User: How can a small protein grip a surface where exposed aromatic side chains lie beside a cysteine-rich loop? The target is a ferredoxin from Cyanophyceae, and the binder is a 64-residue minibinder.

Target: MNSSPIRQVFVCQHLTCSKDGAAKVLATLQQQKIVNVSIKACGCLGLCGSGPIVVVFPDNVYYWHVTPKKALAIIETHLLGNVEIPSMMHPRLHPN

Starting binder: SREIKEEDFEIILISPENNRALAMYEGNLYIFDIKKGRIIVGPERKKKQVEKAIKEIVKKYLAQ

This is the structural model for those sequences.
């Protein structure tokens, strides 16, 4: 059943930096079907050196340097547990 | 070069309550701050042209 997603999650990477890393992150996130969460790939965000990046909307959270292990944490803590992970947030997009 | 048109975008969402619009153009995600009228995340290539187009799209949506 394809209901309207509450969250849209994007896995983004600059093609010339580490596209294999982003592919592994995307695969990790997509292994688990999460109700009302859409998980998609996208290309470069213009944040070279910061990737792979995982964007969670409407939460406006940008995780950076995401690995498959960190992707599992995003699933368990943020997407299933509804608790953001500040230690993994992109510092320029989340100043403080 | 060719003018960027609304039909060239996949509009993912326009959310005034979250102050964000999300659009895909040529496979890249652009994140637009509605209040500032600026792209805050997106590739630099064609960014000013894309910003102008997204700004007009958002204006149309909000005028309804």
């Amino acid at each position: 059943m394809n209901s309207s997603p509450i969250r849209q999650v994007f896995v983004c990477q600059h093609l010339t930096c580490s596209k294999d890393g982003a592919a592994k992150v995307l695969a990790t996130l997509q292994q688990q079907k999460i109700v009302n969460v859409s998980i998609k790939a996208c290309g470069c965000l213009g944040l070279c050196g910061s990737g792979p990046i995982v964007v969670v909307f409407p939460d406006n959270v940008y995780y950076w340097h995401v690995t498959p292990k960190k992707a599992l944490a995003i699933i368990e803590t943020h997407l299933l547990g509804n608790v953001e992970i500040p230690s993994m947030m992109h510092p320029r997009l989340h100043p403080n | 070069s060719r003018e960027i048109k609304e039909e060239d975008f996949e509009i993912i969402l326009i959310s005034p309550e979250n102050n964000r619009a999300l659009a895909m153009y040529e496979g890249n995600l652009y994140i637009f701050d509605i209040k500032k009228g600026r792209i805050i995340v997106g590739p630099e290539r064609k960014k000013k042209q894309v910003e102008k187009a997204i700004k007009e799209i958002v204006k149309k949506y909000l005028a309804q």

Reply: The site offers side chains to bury and backbone groups to hydrogen-bond. The binder's sheet meets target F10, F57 and Y62, and the loop around target L45. All structures and binding effects here are computed, not measured.

User: Binder L13 rests on target F57, L22 on F10 and F57, and L29 on F10, C42 and L45. What do L13M, L22I and L29Q do?

Reply: This mutant underperforms in silico and has no reliable pose. A polar glutamine may suit the greasy pocket at 29 poorly, though the three replacements cannot be separated.

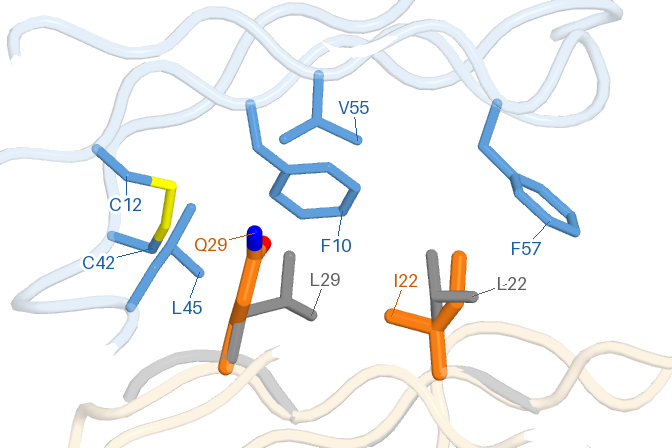
Binder L29Q and L22I, overlaid on the parent's pose near target F10, L45 and F57, with old side chains gray, new ones orange and target residues blue. Throughout, dashed lines are the polar contacts of just the one model drawn; the discussion ignores those that don't recur across predictions.

User: What about E10K, R20Y and V41I? Binder E10 grazes target K40, R20 lies against F57, and V41 touches L45 and L93.

Reply: Computed binding is about unchanged, so the parent sequence stays. The mutant's placement is too uncertain to explain why.

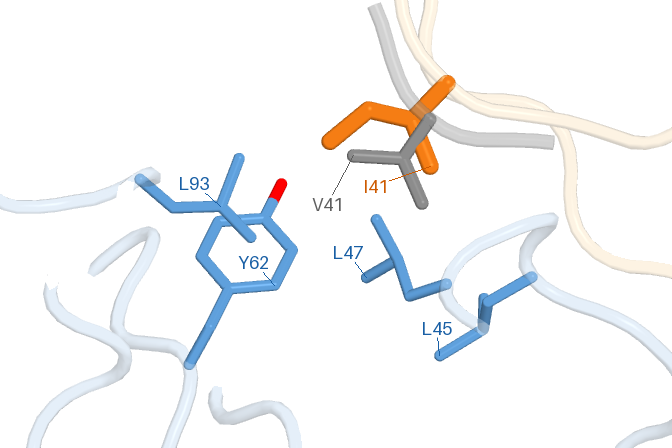
Binder V41I near target L45, L47, Y62 and L93.

User: Suppose L13Y and L29I accompany P43K, replacing a proline that sits on target L45.

Reply: The calculation disfavors that mutant and finds no dependable pose. Isoleucine branches closer to the backbone than leucine and might fit differently, while lysine brings charge beside a nonpolar residue.

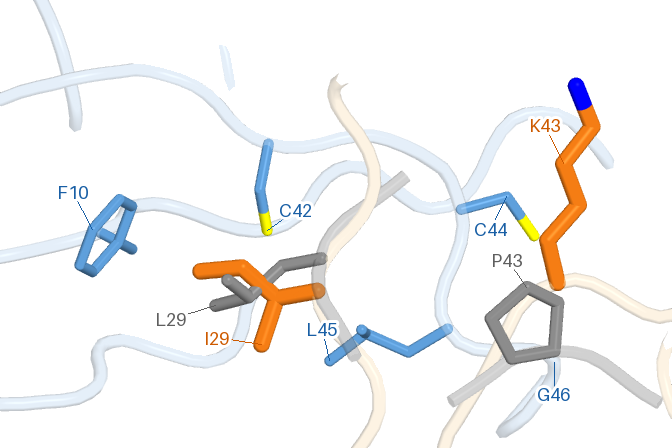
Binder L29I and P43K near target F10, C42 and L45.

User: Binder N18 brushes target F57 and P58, and I31 contacts Y62. How do N18R, I31K and P43Y fare?

Reply: They make the mutant less likely to bind, by the model. No clear pose emerges, but lysine at 31 could be a poor substitute for a compact hydrophobe against the tyrosine ring.

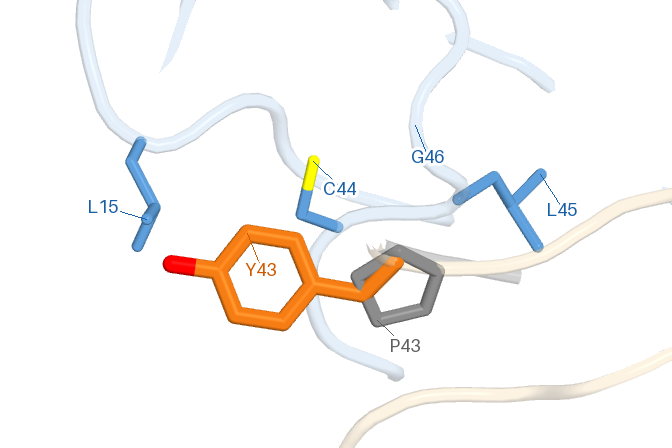
Binder P43Y near target C44, L45 and G46.

User: And I31K with N18H and I12L, where binder I12 leans on target F10?

Reply: Computed binding goes down, again without a trustworthy pose. Both mutants containing I31K lose ground, which casts suspicion on it without isolating it.

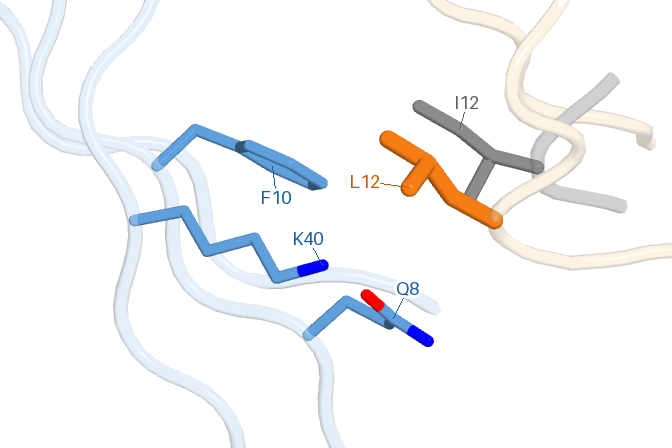
Binder I12L near target Q8, F10 and K40.

User: Binder G27 forms a backbone hydrogen bond with target G43. What follows from R20N, G27N and P43M?

Reply: The mutant performs much like the parent sequence in silico and is not kept. Binder N20 still touches target F57, N27 loses the hydrogen bond, and M43 contacts C44. Binder L13 and N18 gain packing on target P58, so gains and losses may cancel.

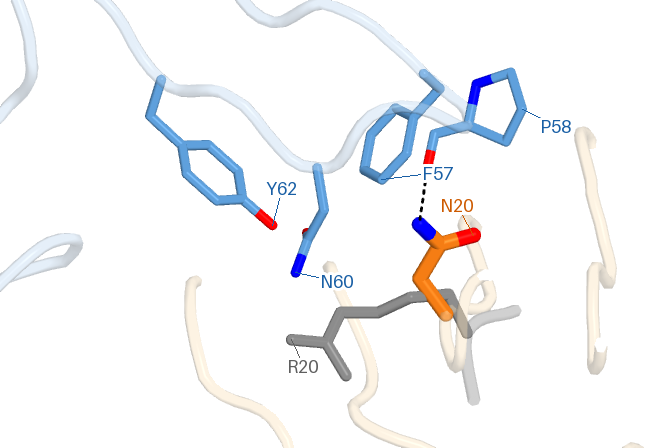
Binder R20N near target F57, P58, N60 and Y62.

User: Consider L22F, G42Q and P43L. Binder G42 hydrogen-bonds to target L45, backbone to backbone.

Reply: This mutant outperforms in silico and becomes the parent sequence. Binder F22 adds target V55 to F10 and F57, and L43 lies on G46 and L47. Binder Q42 has no steady contact, and N28 loses its bond to target C44, which G27 now bonds in place of G43. Extra nonpolar burial may outweigh the lost hydrogen bonds.

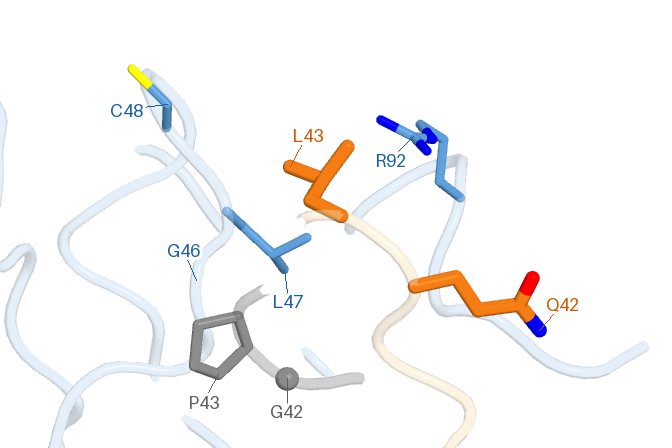
Binder P43L and G42Q near target G46, L47 and C48, with the old binder overlaid on the new pose.

User: Binder S15 skims target F57, R20 now touches F57 and N60, and V41 still meets L45 and L93. How about S15Y, R20K and V41L?

Reply: The mutant is predicted to bind much more weakly. With no credible pose, the contacts cannot show which replacement, or which combination, is responsible.

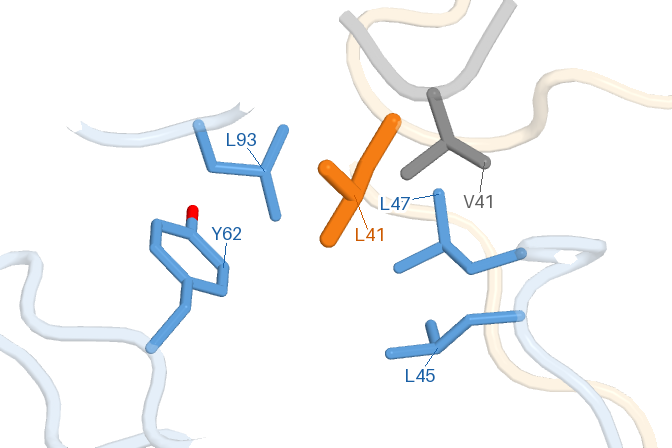
Binder V41L near target L45, L47, Y62 and L93.

User: What of N18M, F22W and V41A? Binder N18 currently lies against target F57 and P58.

Reply: Computed binding falls sharply, and the pose is unresolved. Tryptophan might crowd the space by target F10, V55 and F57, while alanine offers less surface to L45 and L93.

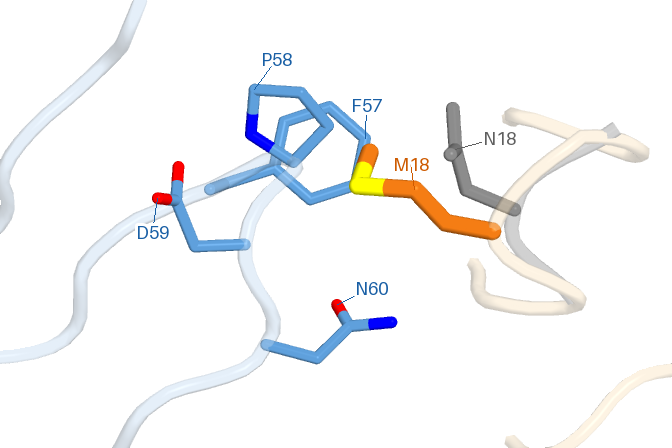
Binder N18M, overlaid on the parent's pose near target F57, P58 and N60.

User: Take L13M, L29E and V41G. Binder L13 touches target F57, while L29 contacts C42 and L45 and shares a backbone hydrogen bond with C44.

Reply: The calculation strongly disfavors this mutant and cannot place it reliably. Burying a carboxylate at 29 and removing the side chain at 41 could both undermine packing around target L45.

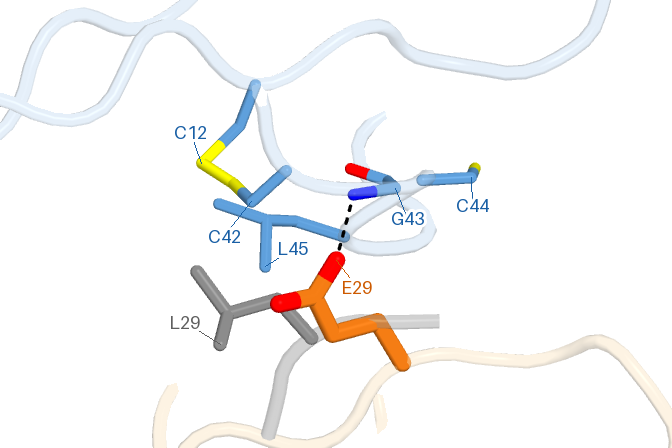
Binder L29E near target C42, C44 and L45.

User: How does the parent sequence respond to F22A, G27E and L29Y, given binder G27's backbone bond to target C44?

Reply: It becomes far less likely to bind, by the model, with no settled pose. Alanine probably leaves a gap beside the target's phenylalanines, glutamate may strain the glycine loop, and tyrosine may be too large at 29.

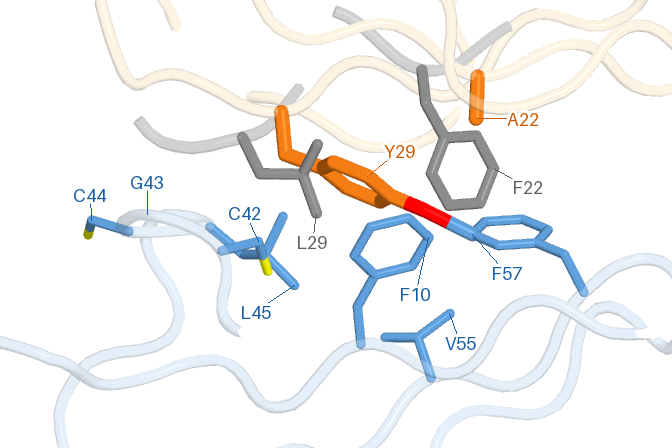
Binder L29Y and F22A near target F10, C42, L45 and F57.

User: What about S15Y with the reversions F22L and L43P? Binder S15 only grazes target F57, F22 covers F10, V55 and F57, and L43 touches G46 and L47.

Reply: Computed binding goes up, making this the parent sequence. The pose shifts: binder Y15 packs against target F57 and P58, L22 keeps F10 and F57, and P43 lightly touches the loop around L45. Binder I11 takes over target F10 from I12 and reaches K40, while L13 moves from F57 to Q8. Tyrosine plausibly covers ring surface that serine cannot, but its earlier appearance in a disfavored mutant suggests that context matters.

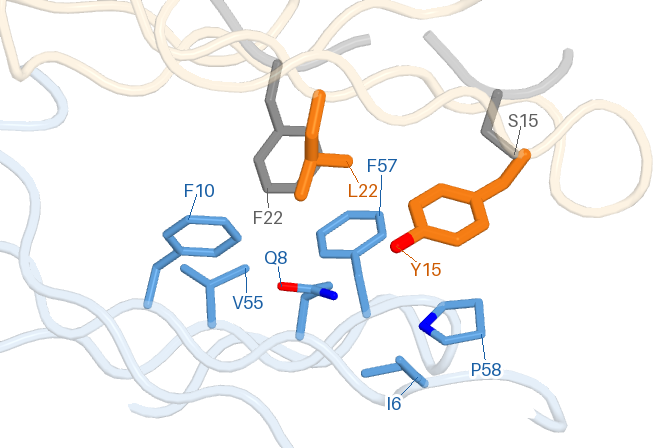
Binder F22L and S15Y near target F10, V55, F57 and P58.

User: Binder R20 rests on target F57, and Q42 just reaches L45 and G46. What happens with R20K and Q42G?

Reply: The mutant is predicted to bind much more tightly, and both replacements carry forward. Binder K20 keeps target F57, G42 regains the backbone hydrogen bond to L45, P43 settles on L45, and V41 picks up L93. Glycine's flexibility may let the two backbones meet in this pose, although its share cannot be separated from lysine's.

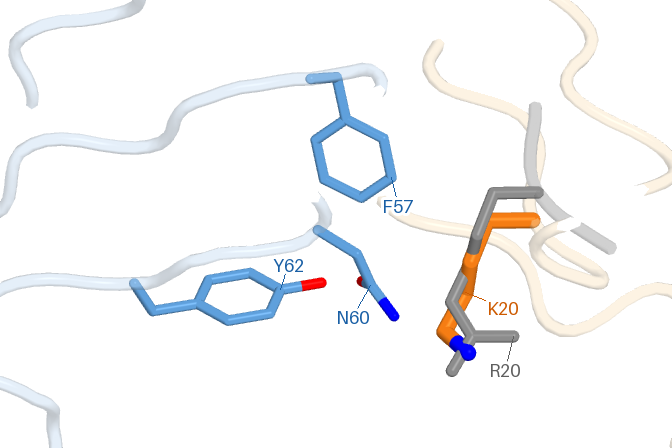
Binder R20K near target F57, N60 and Y62.

User: Binder V41 now touches target L45, L47 and L93. Binder K46, in a loop, and I54, in the helix, have no steady target contact. What do V41L, K46Q and I54L give?

Reply: That mutant underperforms badly in silico. Binder L41 trades target L45 for Y62, while Q46 and L54 remain out of contact. Binder I11 loses target F10 and K40, and I12 takes F10, suggesting that the first strand sits differently.

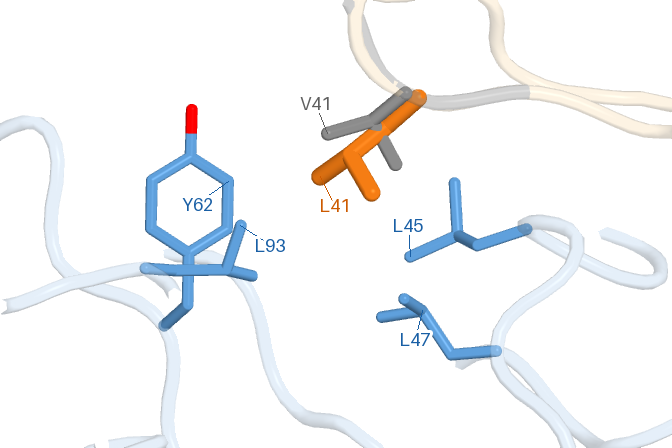
Binder V41L near target L45, L47, Y62 and L93.

User: And just V41L and K46Q?

Reply: Computed binding stays about level, and the parent sequence is retained. Binder L41 makes the same trade, and P43 slips off target L45. These two replacements seem tolerable together, which points to I54L for the preceding drop.

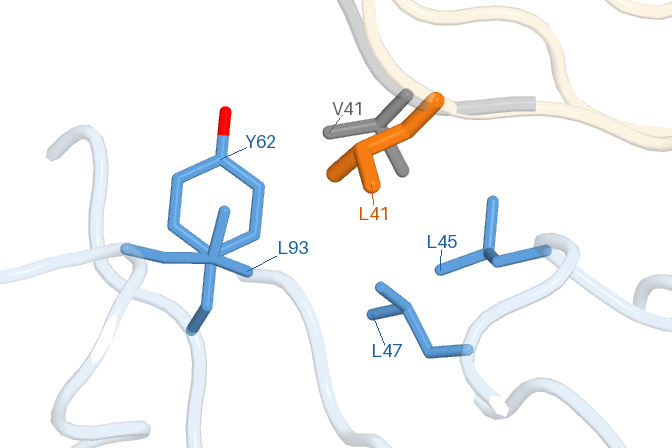
Binder V41L near target L45, L47, Y62 and L93.

User: What about V41L with I54L?

Reply: The pair is heavily disfavored by the calculation. Binder L41 again touches target L47, Y62 and L93. Binder I11 again loses target F10 and K40, and M24 loses F10, despite new I12 contacts and a salt bridge from binder E10 to target K40. I54L thus looks costly, at least alongside V41L. Since it makes no steady target contact, it may act through the binder's internal packing.

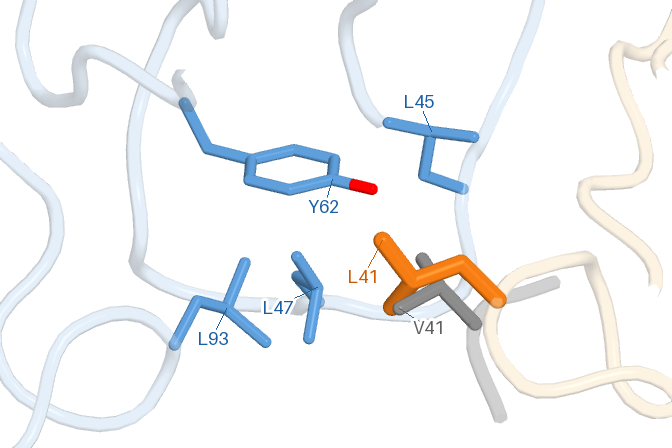
Binder V41L near target L45, L47, Y62 and L93.

User: Which design is best overall?

Reply: The one from the R20K and Q42G step. After the reversions, it differs from the start only by S15Y and R20K, yet it is predicted to bind far more tightly, with a confidently modelled interface.

Final binder: SREIKEEDFEIILIYPENNKALAMYEGNLYIFDIKKGRIIVGPERKKKQVEKAIKEIVKKYLAQ

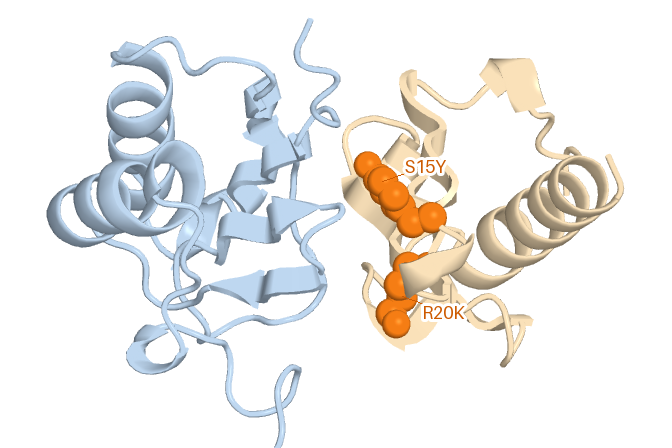
The whole final complex, with the target pale blue, the binder pale orange and side chains that differ from the start as orange spheres.

User: What does this target want from a binder?

Reply: The predictions favor broad nonpolar coverage, edged by backbone hydrogen bonds. Binder I11, L13, L22, M24 and L29 surround target F10. Target F57 takes binder L22, an aromatic ring at 15 and K20, probably through its hydrocarbon stem. Binder I31 covers target Y62, and a medium aliphatic residue at 41 meets L47 and L93.

Binder G27 and G42 bond to the backbone of target G43 and L45, with P43 resting on L45, while binder N18 bonds to the backbone of target P58.

The predictions argue against replacing binder L29, putting lysine at 31, shrinking 41, or using alanine or tryptophan at 22, though all of these appear only in combinations. They also favor keeping binder I54, even though it lies outside the interface.